User: The target is acyl carrier protein from Actinomycetes: MSDTAIDTSAEAIADWLTGRVAYYLDRPADELRPDVKLVEYGLDSVYGMSIITEIEDRYDLELESTLAWDHPTIGAITAYLHGLVGQR

The starting nanobody, numbered sequentially like the target, is: QVQLVESGGGLVQPGGSLRLSCVASGFTISDSIMNWFRQAPGKEREFVAGVIVAVGYTYYADSVKGRFTVSRDDAKNTVYLQMNSLKPEDTGVYYCKREDLYDGSDLWGQGTQVTVSS

The two are predicted to dock like this:
């Protein structure tokens, strides 16, 4: 994937994040919905921290370790990240 | 005090169209994920379509992709479900569901009946 321009649209964020969550859950990405709480899929705190690190690296952000607690769904995280990258 | 009210259901022939409305009161939909679910008699409620309202990202169950479209009118605090090319298996009670982006709380409407029958 190209590092010269990261697409920060809500679609791009949602698609990328869904893929990473699917990877950590070992599930097809098309089985995941933005409205379902991540804990209902069985995502544990260890994988949650790995996802936070990946988000920080991809979007050049500094995030709180409580991200998944404060934003418990792919949809909530997507809306939050979209807002953050739009501020800068 | 907060509520969702669905409307627009009815009886339609296969291949027909309907537009459902979900009007929200007591909160602004911009901070919500708004979903449509449906329930056929004797079956569990199933996901149909949804939108992350703040960013306009829409998503659909495989069974309705290409036939149904979610939209919203922020000024009317309303979400729509445009249903085209309806099939008998689309028959059921359609519910609007709101999920708050920040606390994850759920709110359900009372539903509107859609019947697709020749």

Expert: All structures and binding effects discussed here come from computation, not measurement.

User: What does Y57T do in the nanobody's CDR2?

Expert: It is predicted to bind far worse. Y57 rests against the target's helical E11 and A14 and hydrogen-bonds to D15. Threonine may be too short to cover that surface, and no reliable bound arrangement emerges.

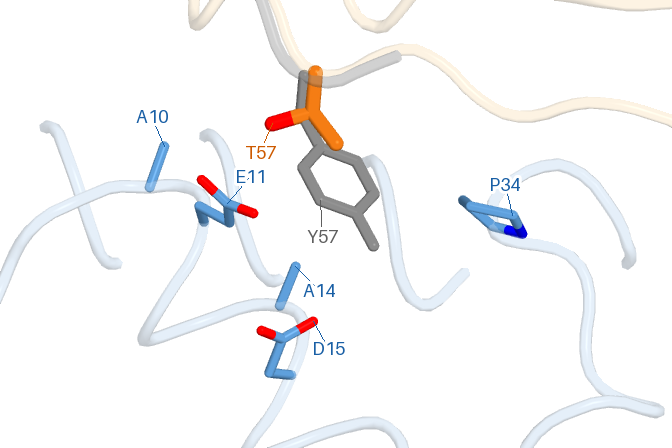
Y57T near target E11, A14 and D15, with the old side chain gray, the new one orange and target residues blue. Here and below, any dashes link polar atoms that lie close in one sampled model; only those that persist from model to model count as bonds in the text.

User: What about D100Y, in CDR3?

Expert: This variant is predicted to bind better and becomes the parent sequence. Neither side chain touches the target consistently, so contacts don't explain the gain. Removing a negative charge may help against this acidic protein.

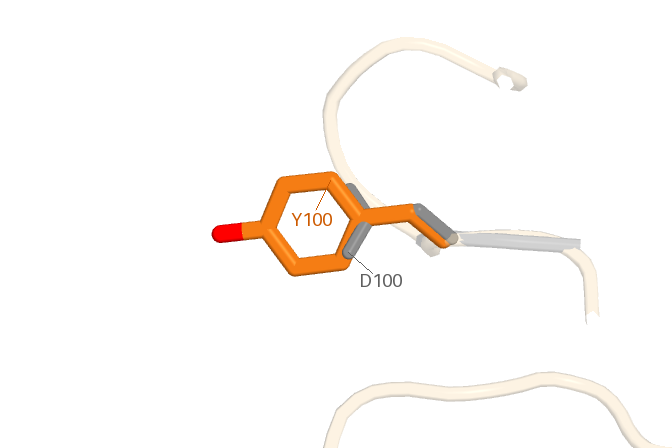
D100Y, with no target residue close enough to draw.

User: How does Y59R fare in CDR2?

Expert: Predicted binding is far worse, so Y59 stays. Its ring lies against P34 in a target loop, whereas the variant has no dependable placement. Arginine probably fits proline less well and may be repelled by the target's R33.

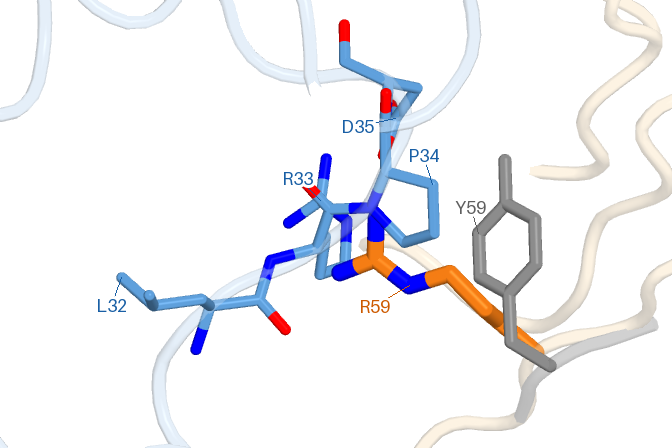
Y59R laid onto the earlier design's pose, near target R33, P34 and D35.

User: And Y57D?

Expert: It is expected to bind far worse than the parent sequence, with no convincing complex. Aspartate gives up the ring that covers target A14 and would bring negative charge toward E11 and D15, a likely source of repulsion.

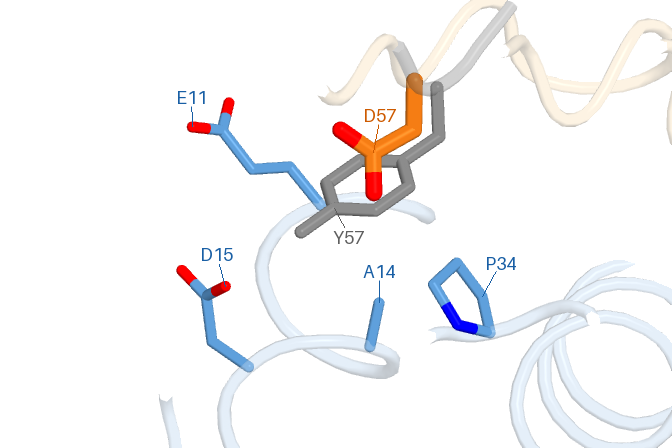
Y57D beside target E11, A14 and D15.

User: What happens with Y57L?

Expert: Predicted binding is about the same, and the parent sequence keeps tyrosine. Leucine still leans on target E11 but loses the A14 contact and the hydrogen bond to D15. That bond therefore seems dispensable when enough nonpolar surface remains.

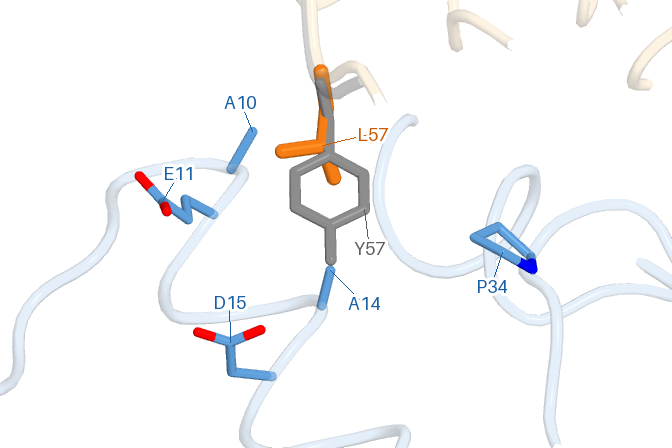
Y57L with target A10, E11, A14 and D15.

User: What does Y102S do in CDR3?

Expert: The variant is predicted to bind far worse and is dropped. Y102 sits against H71 in a target loop, while serine makes no lasting contact. The binder's I52 also leaves target P34, suggesting that the ring helps position the wider interface.

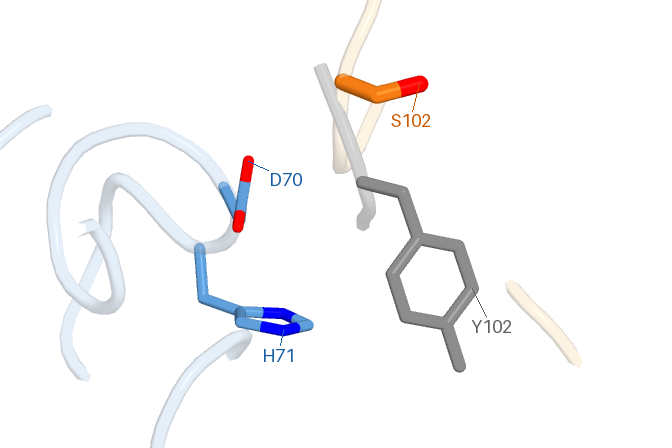
Y102S near target D70 and H71.

User: And next door, L101A?

Expert: Far worse binding is predicted here too. L101 meets the target's helical A76, and the alanine variant finds no reliable fit. Because A76 is so small, the binder probably has to supply the nonpolar bulk.

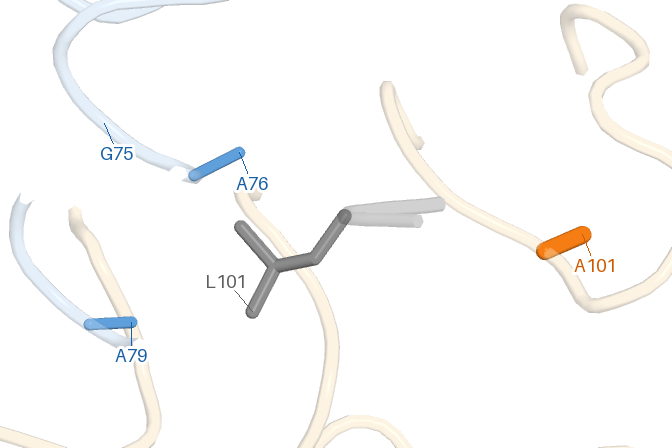
L101A laid onto the earlier design's pose, near target G75, A76 and A79.

User: How about N35D, in CDR1?

Expert: It is predicted to bind about equally well and is not kept. The binder's N35 touches and hydrogen-bonds to target D35; aspartate keeps the touch but replaces the bond with like charges. New contacts may compensate: binder Y59 meets target D35, and the backbone of binder G104 hydrogen-bonds to target K37.

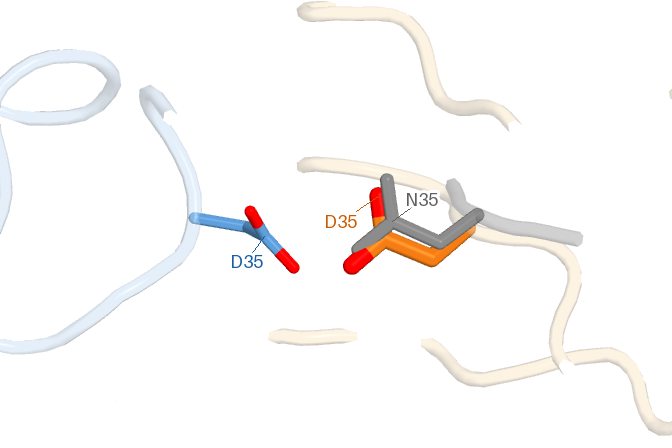
Binder substitution N35D beside target D35.

User: What comes of D103L in CDR3?

Expert: This step is predicted to bind far worse. D103 only grazes target K37 and P72, while leucine settles against W69. However, the binder's I52 loses target P34, and its Y102 loses H71. The new hydrophobic contact seems to come at the expense of the existing fit.

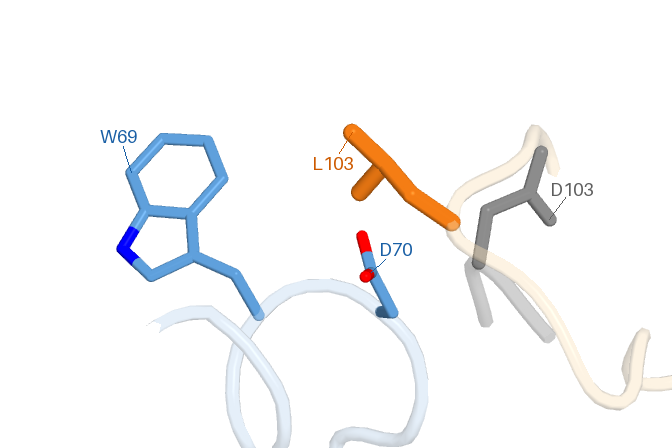
D103L near target W69 and D70, with the old binder laid onto the new pose.

User: What is the result for Y57W?

Expert: Tryptophan is predicted to bind far worse, and no trustworthy complex forms. Although aromatic, it may be too bulky for tyrosine's place against target E11, A14 and D15.

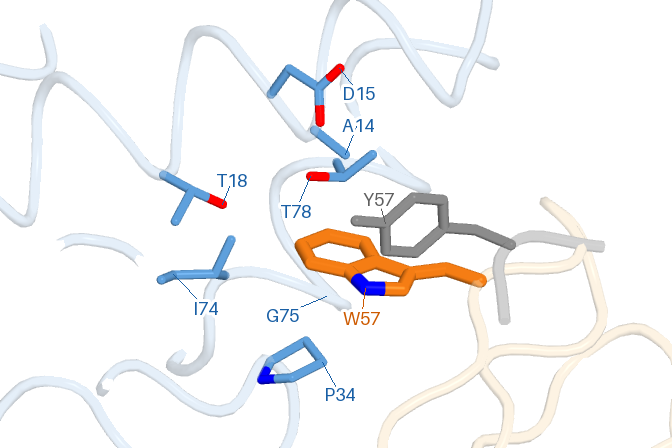
Y57W among target A14, D15, T18 and P34.

User: And Y57R?

Expert: Again the prediction is far worse binding, without a settled arrangement, so Y57 remains. Arginine could in principle pair with target E11 or D15. Since leucine is tolerated, nonpolar packing of the right size apparently matters more than complementary charge.

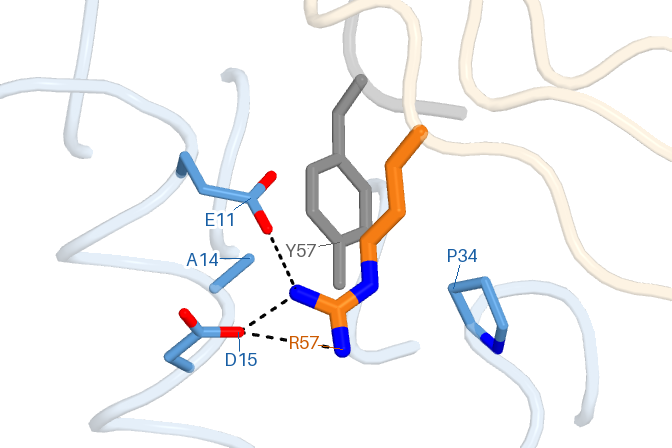
Y57R beside target E11, A14 and D15.

User: What does N35S do?

Expert: It is predicted to bind better, making the parent sequence N35S+D100Y. Serine gives up asparagine's packing and hydrogen bond with target D35. The binder's Y59 now hydrogen-bonds to that aspartate and touches R33, while its I52 reaches target T78. A smaller side chain may let these neighbors settle closer.

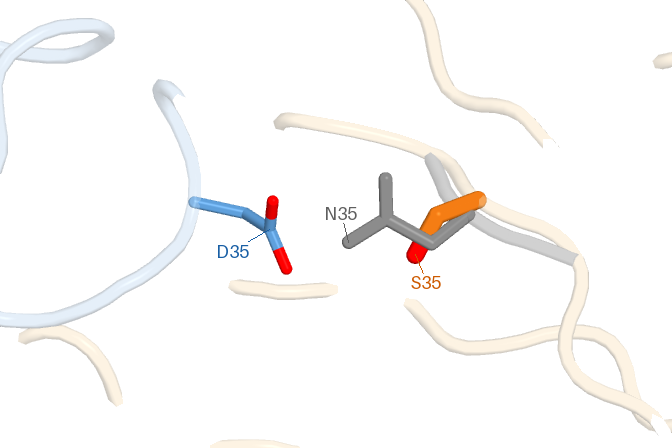
Binder substitution N35S near target D35.

User: How does Y102T compare?

Expert: Binding is predicted to be worse than for the new parent sequence, so tyrosine stays. Threonine loses the contact with target H71 and only brushes D70 and P72. Like serine, it seems too small to replace the ring.

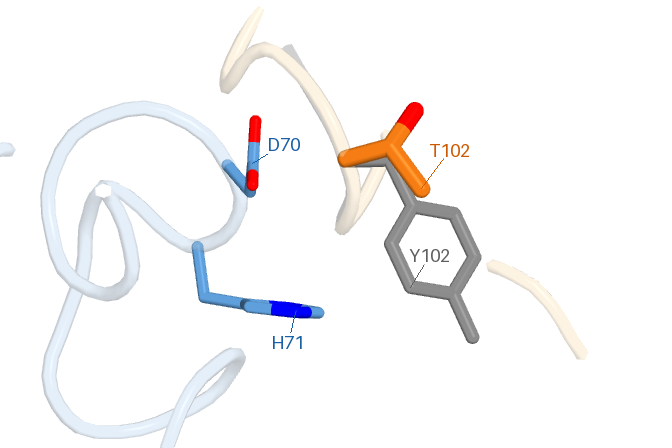
Y102T near target D70 and H71.

User: What about G104N, in CDR3?

Expert: It is expected to bind far worse and is set aside. Glycine skims target K37 and P72, whereas asparagine presses against K37 and hydrogen-bonds to it. Binder E99 also gains a salt bridge with K37, but binder K97 loses its own with target D35. That loss, or reduced loop flexibility, may outweigh the gains.

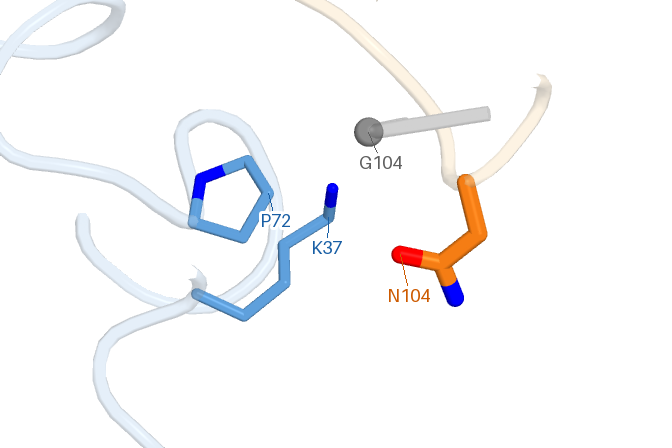
G104N beside target K37 and P72.

User: And E99V, also in CDR3?

Expert: Better binding is predicted, and the parent sequence becomes N35S+E99V+D100Y. E99 holds a negative charge against target D35; valine hardly touches it, which probably relieves repulsion. The binder's framework F37 gains contact with target R33, and its V55 with A79, although Y59 no longer packs against the aspartate.

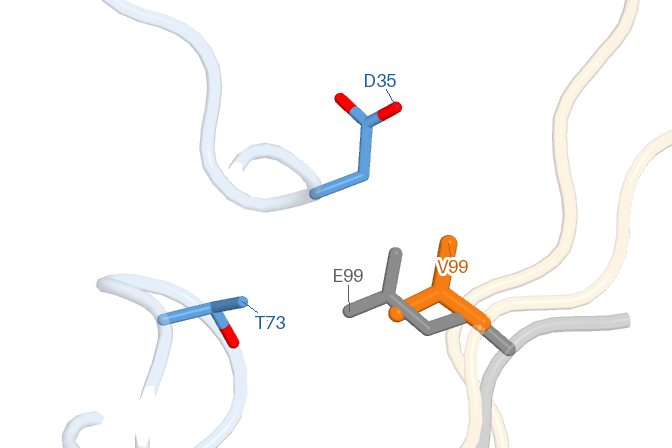
E99V near target D35 and T73.

User: What changes with Y59F?

Expert: Predicted binding is essentially unchanged, so Y59 is retained. Tyrosine touches target R33 and P34 and hydrogen-bonds to D35. Phenylalanine lies against P34 and D35, while the binder's S35 takes over the hydrogen bonding. Given the arginine result, the ring appears more important than its hydroxyl.

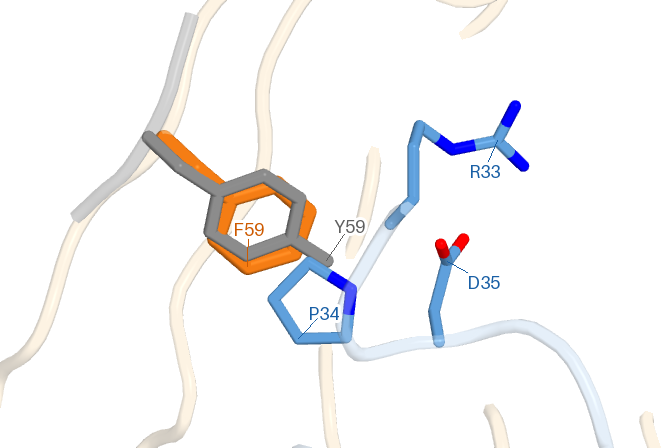
Y59F with target R33, P34 and D35.

User: How does I52K fare in CDR2?

Expert: Lysine is predicted to bind far worse, with no credible placement on the target. I52 nestles against target P34, G75 and T78, an uncharged patch where burying a positive charge would probably be costly.

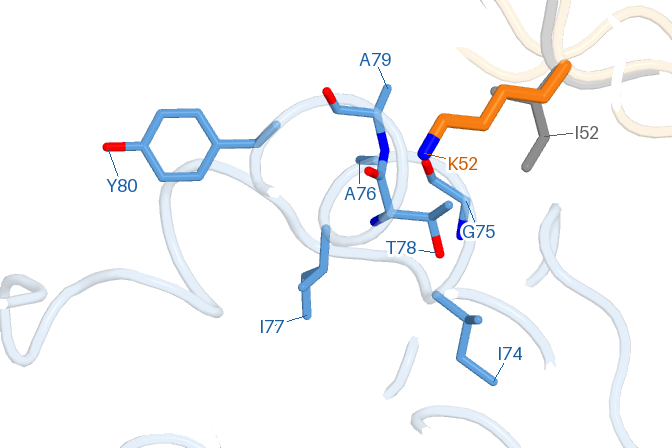
I52K laid onto the earlier design's pose, near target G75, T78 and A79.

User: And I52Y?

Expert: It too is predicted to bind far worse, and I52 stays. No reliable complex replaces isoleucine's fit against target P34, G75 and T78. Together with lysine, this suggests a snug site that suits a compact, nonpolar side chain.

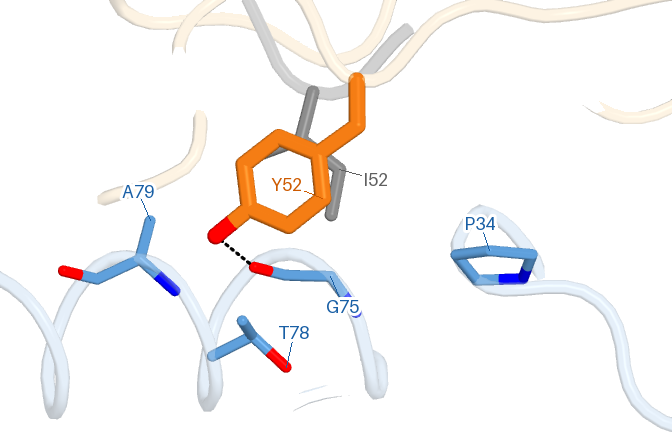
I52Y among target P34, G75, T78 and A79.

User: Which design is best overall?

Expert: N35S+E99V+D100Y is predicted to bind far better than the start, with a confidently modelled interface. Its sequence is: QVQLVESGGGLVQPGGSLRLSCVASGFTISDSIMSWFRQAPGKEREFVAGVIVAVGYTYYADSVKGRFTVSRDDAKNTVYLQMNSLKPEDTGVYYCKRVYLYDGSDLWGQGTQVTVSS

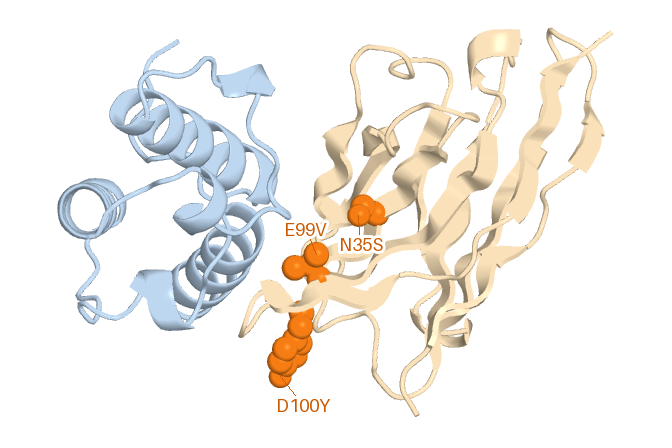
The final complex, with the target pale blue, the binder pale orange and side chains differing from the start as orange spheres.

User: What does this target want from a binder?

Expert: The predictions favor well-fitted, uncharged side chains at the main contacts. On the binder, that means compact isoleucine at 52 against target P34, G75 and T78, and tyrosine or leucine at 57 against the helix bearing E11. It also means a tyrosine or phenylalanine ring at 59 over P34, leucine at 101 on A76, and tyrosine at 102 on H71. Binder I33, F37, F47 and V55 add packing, and K97 forms a salt bridge with target D35, though none of these is varied.

Around those contacts, the predictions favor small serine at binder position 35, valine and tyrosine in place of the acids at 99 and 100, and keeping D103 and G104. They argue against charge at 52, 57 or 59, oversized rings at 52 or 57, small residues at 57, 101 or 102, and new contacts that displace established ones.